# Side-chain swaps in a nanobody against an ImmA/IrrE peptidase

An aspartate ends the target chain, and in the starting model it forms a salt bridge with an arginine of our nanobody. That target is an ImmA/IrrE family metallo-endopeptidase from the Terrabacteria group.

Target sequence: MREASEIELIWAENLPDGVLGATNGKQIWLSSKQFQTERRCTLTHELVHIELGHDGCQPVAVEKQVCVEAARRLITIDQLRTWLPWALSMEELAECLWVDEDTLKARLENLTAEELQELSTVLSD

Starting nanobody: DVQLQASGGGSVQAGGSLRLSCVASQNFDNIRSAGWYRQVPGSQRERVALIRHILIIYAGSVEGRFTISRDNAKNSIYLQMNNLKPEDSAVYYCRAQFSSEYWGQGTQVTVSS

Every structure and outcome here is computed, not measured, and may be mistaken. Numbering is sequential along each chain and follows no antibody scheme. All swaps are in the nanobody, each made on the running best.

## Lysine in place of Leu50

Leu50, in CDR2, rests against target Leu123. Would lysine help or hurt the interaction?

Result: It is predicted to hurt badly. No reliable pose emerges, perhaps because a charge sits poorly against leucine.

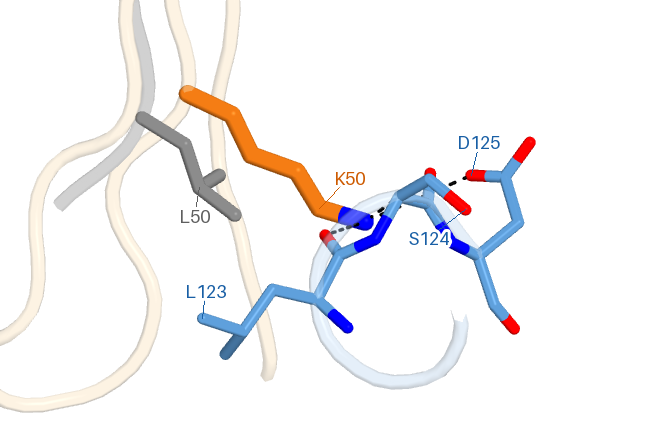
Lysine in place of Leu50 near target Leu123, with the old side chain gray, the new one orange and target residues blue. The close-ups each come from a single predicted structure, whose polar contacts are dashed; a bond that most other predictions lack is treated as absent in the text.

## Methionine in place of Arg52

Arg52 hydrogen-bonds to the target backbone at Leu84 and Pro85 and touches Leu123. Does methionine weaken the interaction?

Result: Yes, the modelled interaction weakens. The pose becomes uncertain, plausibly because methionine's side chain cannot donate hydrogen bonds.

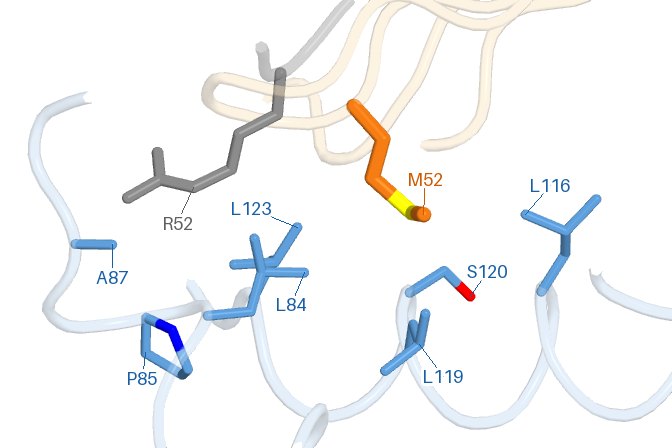
Methionine in place of Arg52, near target Leu84, Pro85 and Leu123.

## Phenylalanine in place of His53

His53 hydrogen-bonds to the backbone of target Ala87 and touches Leu88, Ser89 and Met90. Does this candidate lose or gain affinity?

Result: It gains a great deal of predicted affinity and becomes the running best. Phe53 lies against all four of those target residues plus Leu84 and Leu93, suggesting a pocket that prefers a nonpolar ring. The binder's Arg32 also gains hydrogen bonds to the target backbone.

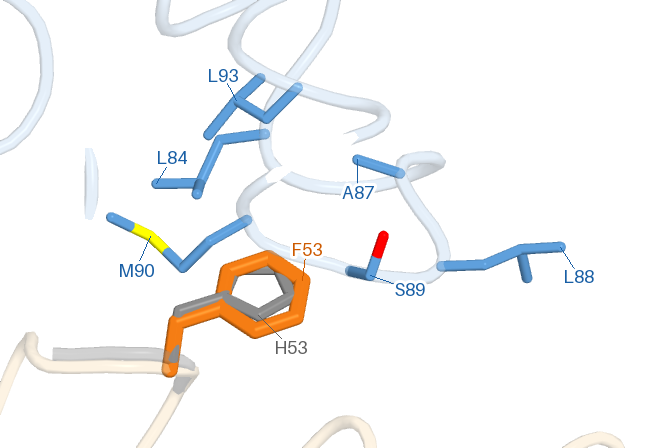
Phenylalanine in place of His53, among target Leu84, Met90 and Leu93.

## Tyrosine in place of Arg52 and Gln97, threonine in place of Phe53

Arg52 holds the target backbone, Phe53 fills the pocket, and Gln97 makes no lasting contact. Would these swaps help or hurt?

Result: They hurt severely in the prediction. No dependable pose remains. Changing two neighboring contact residues is the likely cause, though we cannot divide the blame.

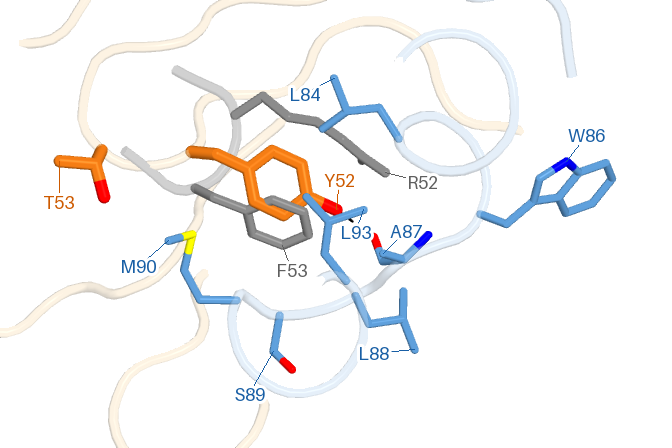
Tyrosine in place of Arg52 and threonine in place of Phe53, near target Leu84 and Met90.

## Serine, phenylalanine and glutamine in place of Phe53, Ile57 and Glu101

Phe53 occupies the pocket, Ile57 touches target Ser120, and Glu101 has no steady partner. Does this combination weaken the interaction?

Result: Yes, computed binding is far weaker. The nanobody cannot be placed with confidence, possibly because little serine leaves the pocket empty.

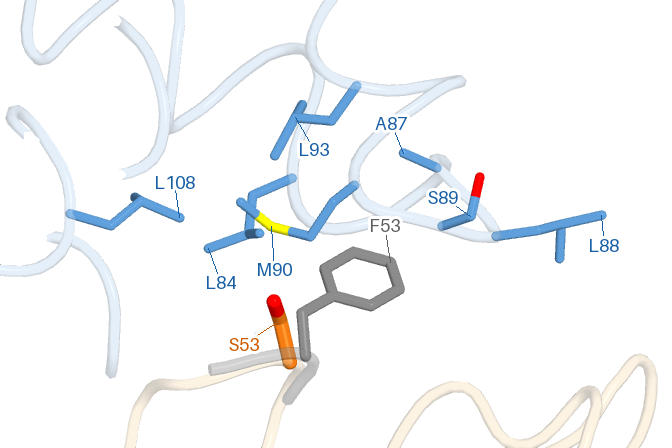
Serine in place of Phe53, near target Leu84, Met90 and Leu93.

## Methionine, valine and arginine in place of Leu50, Ile54 and Leu55

Leu50 meets target Leu123; Ile54 meets target Met90, Lys105 and Leu108; Leu55 meets target Leu116. Is affinity lost or gained?

Result: Much predicted affinity is lost. The pose is unsettled. Arginine among leucines is one suspect, but no swap is tested alone.

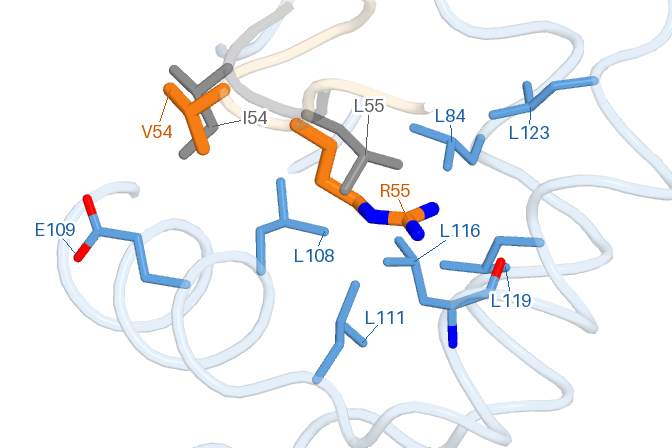
Arginine in place of Leu55 and valine in place of Ile54, laid onto the earlier pose near target Leu108 and Leu116.

## Phenylalanine in place of Ile57

Ile57 touches only target Ser120. Would phenylalanine, now on its own, help or hurt?

Result: It is predicted to help, and this candidate becomes the running best. Phe57 spans target Leu116, Leu119, Ser120 and Leu123, probably burying more oily surface, while the binder's Leu55 trades target Leu116 for Leu108 and Leu111. The earlier triple containing this swap therefore probably suffers from its other changes.

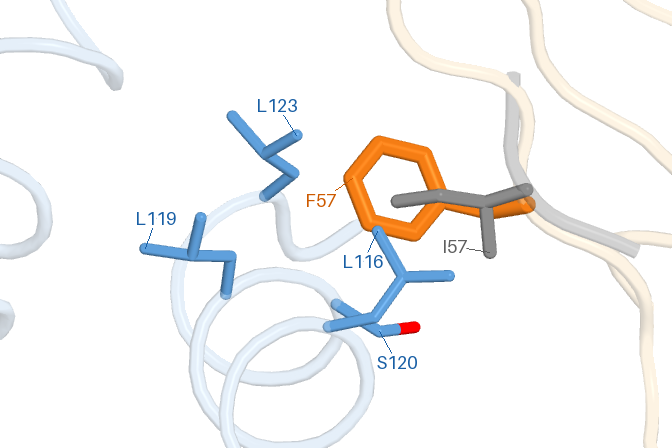
Phenylalanine in place of Ile57, beside target Leu116, Leu119, Ser120 and Leu123.

## Lysine, histidine and tryptophan in place of Arg32, Arg52 and Phe98

Between them, the arginines hydrogen-bond to the target backbone from Leu84 to Ala87, while Phe98 has no stable contact. Do these swaps weaken the interaction?

Result: No, the modelled interaction tightens, and all three join the running best. Lys32 bonds to the backbone of target Pro85 and Ala87, His52 bonds to that of target Leu84, and Trp98 grazes target Leu88. Yet the binder's Arg95 loses a salt bridge to target Asp125, and the contacts do not readily explain the gain.

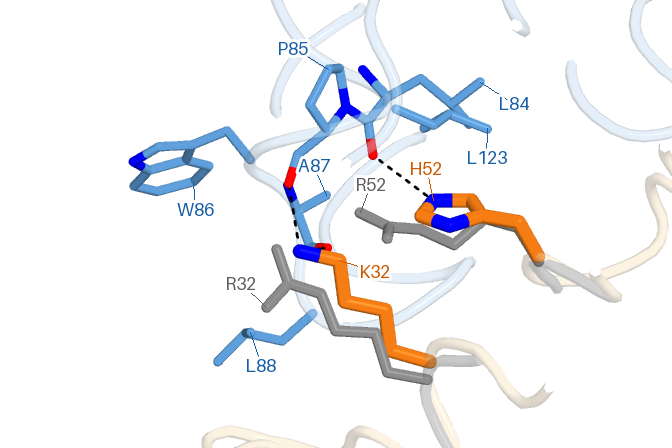
Lysine in place of Arg32 and histidine in place of Arg52, near target Leu84, Pro85 and Ala87.

## Tyrosine in place of His52, arginine in place of Phe57 and Ser99

His52 bonds to target Leu84, Phe57 covers the leucines around target Ser120, and Ser99 brushes target Leu88. Does this candidate lose or gain affinity?

Result: It loses heavily in computed affinity. Tyr52 keeps histidine's contacts, but Arg57 gives up target Leu119 and Ser120, which casts suspicion on position 57.

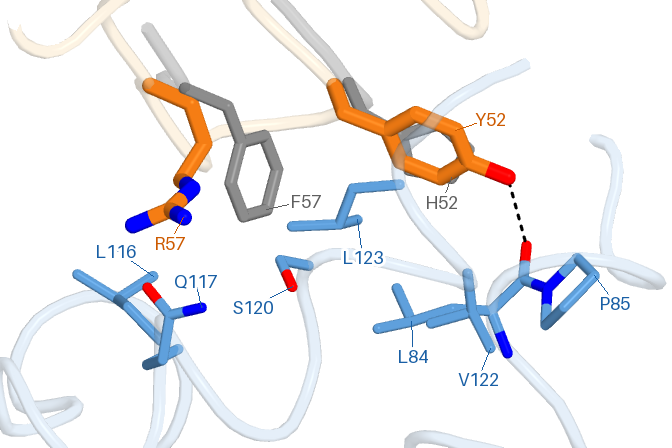
Arginine in place of Phe57 and tyrosine in place of His52, near target Leu84, Leu116 and Leu123.

## Arginine in place of Ser99

Ser99 only skims target Leu88. Would arginine alone help or hurt?

Result: Neither, really, by prediction, so the running best stands. Arg99 leans more fully on target Leu88 to no evident benefit, suggesting that the preceding loss comes from position 52, 57 or both.

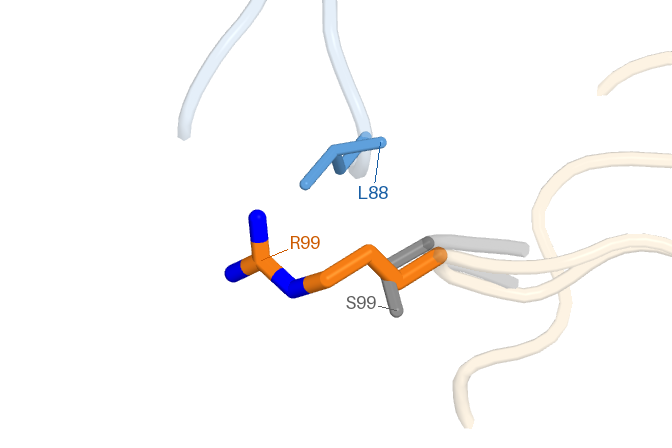
Arginine in place of Ser99, beside target Leu88.

## Aspartate in place of Phe53

Phe53 nestles among target Leu84, Met90 and Leu93. Does aspartate weaken the interaction?

Result: Yes, it is expected to weaken it greatly. Asp53 touches only target Met90. A short, charged side chain presumably fills little of the pocket and is costly to strip of water.

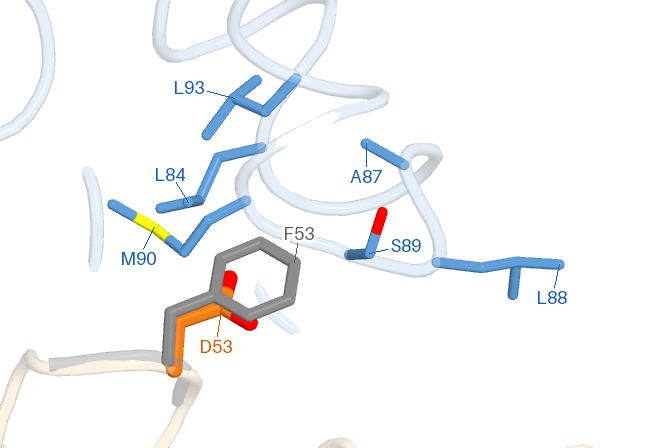
Aspartate in place of Phe53, near target Leu84, Met90 and Leu93.

## Threonine in place of Lys32, tyrosine in place of His52 and Phe53

Lys32 and His52 hold the target backbone beside the pocket that Phe53 fills. Does affinity fall or rise?

Result: Predicted affinity falls sharply. The pose shifts: Thr32 bonds to the backbone of target Leu88, Tyr52 makes no backbone bond, and Tyr53 moves away from target Leu84 and Leu93 to hydrogen-bond with target Glu109. The pocket may not welcome a hydroxyl, though the other swaps cloud that reading.

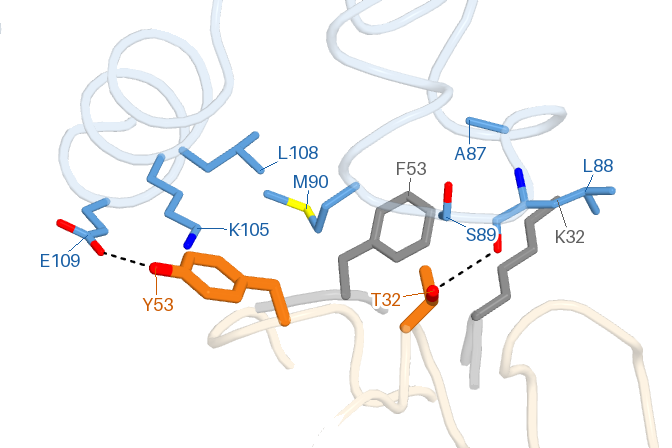
Tyrosine in place of Phe53 and threonine in place of Lys32, near target Leu88, Met90 and Glu109.

## Asparagine in place of Phe53

Phe53 contacts the target loop from Ala87 to Met90 and the flanking leucines. Would neutral asparagine help or hurt?

Result: It hurts modelled binding. Asn53 makes only glancing contacts, and the binder's Lys32 lets go of target Ala87. Even without a charge, a small polar group seems a poor substitute for the ring.

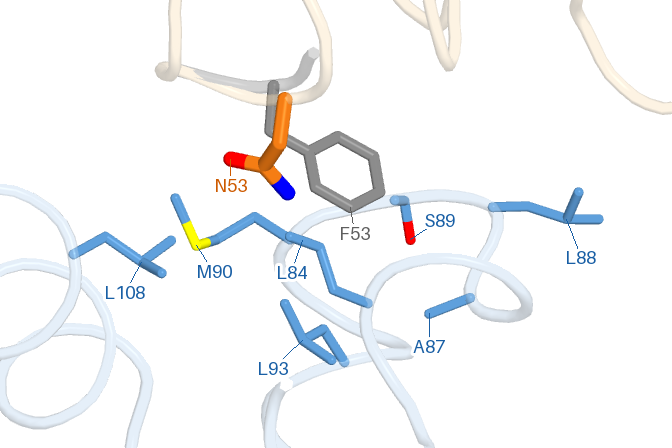
Asparagine in place of Phe53, near target Leu84, Met90 and Leu93.

## Phenylalanine in place of Ser99

Ser99 just reaches target Leu88. Does a ring here weaken the interaction?

Result: No, the predicted interaction is essentially unaffected, and serine stays. Like arginine, Phe99 settles against target Leu88, a contact perhaps too peripheral to matter.

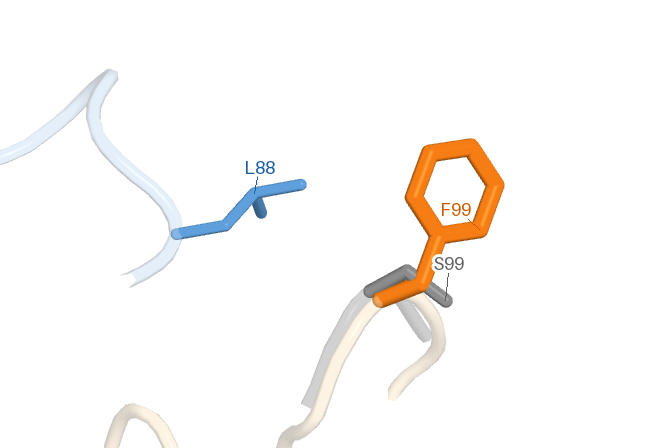
Phenylalanine in place of Ser99, beside target Leu88.

## Tyrosine, glutamine and leucine in place of Ile54, Phe57 and Ser99

Ile54 touches target Leu108, Phe57 lies across the leucines near target Ser120, and Ser99 grazes target Leu88. Does this candidate lose or gain affinity?

Result: The computed loss is large. No trustworthy pose appears. Glutamine may cover the leucines poorly, or tyrosine may crowd the interface.

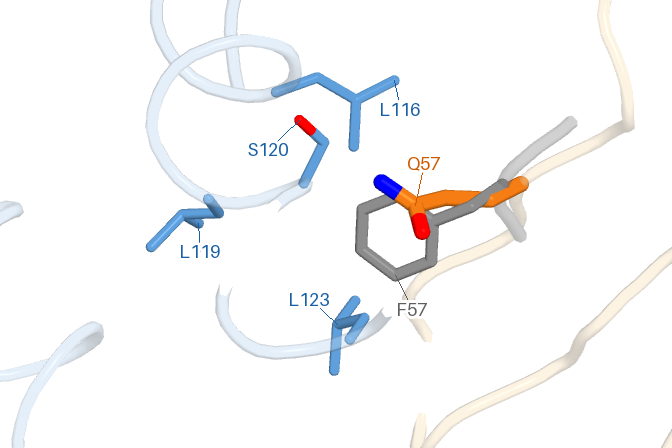
Glutamine in place of Phe57, near target Leu116, Leu119 and Leu123.

## Asparagine in place of Leu55

Leu55 sits against target Leu84, Leu108 and Leu111. Would asparagine help or hurt?

Result: Neither, really, in the model, so leucine stays. Asn55 hydrogen-bonds to the backbone of target Leu108, which may offset the lost packing.

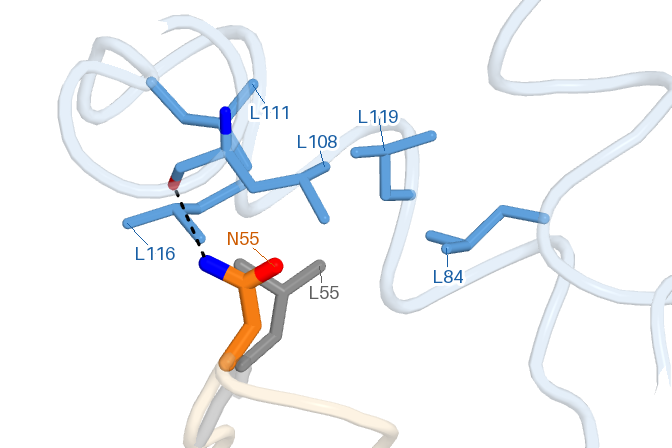
Asparagine in place of Leu55, near target Leu84, Leu108 and Leu111.

## Histidine in place of Asn30

Asn30, in CDR1, has only faint contact with target Leu88. Does histidine weaken the interaction?

Result: No, predicted binding is about the same, and the running best stands. His30 is equally marginal, probably too far out to contribute.

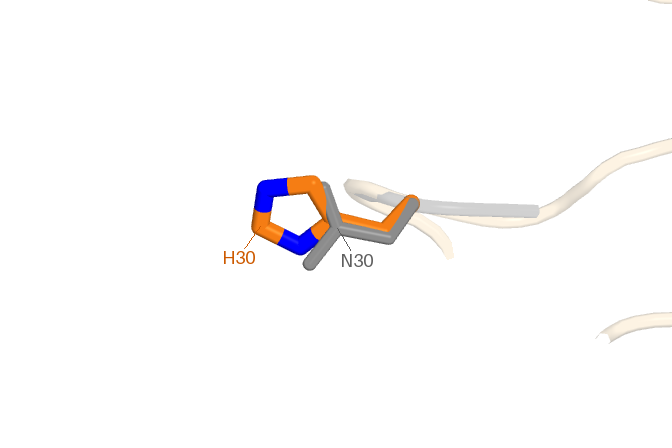
Histidine in place of Asn30, with no target residue close enough to draw.

## The final design and what the target wants

The overall best carries Lys32, His52, Phe53, Phe57 and Trp98. It has a confidently modelled interface and is predicted to bind far better than the start.

Final nanobody: DVQLQASGGGSVQAGGSLRLSCVASQNFDNIKSAGWYRQVPGSQRERVALIHFILIFYAGSVEGRFTISRDNAKNSIYLQMNNLKPEDSAVYYCRAQWSSEYWGQGTQVTVSS

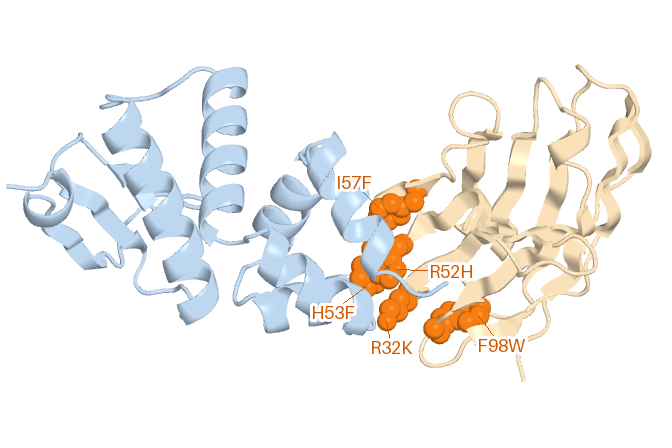
The whole final complex, target pale blue and binder pale orange, with side chains that differ from the start as orange spheres.

So what does this target want? The predictions favor two nonpolar rings in CDR2: Phe53 in the pocket lined by target Leu84, Met90 and Leu93, and Phe57 across target Leu116, Leu119 and Leu123. The binder's Leu50 and Ile54 extend that oily surface. Hydrogen-bond donors at binder positions 32 and 52 meet the target backbone, while framework Tyr37 and Arg47 engage the target's terminal Asp125.

Binder positions 30, 55 and 99 tolerate the single swaps tried without gaining from them. The predictions disfavor small polar or acidic residues at 53, lysine at 50 and methionine at 52. They also argue against replacing the ring at 57 with a polar or charged side chain, although that evidence comes only from combined swaps.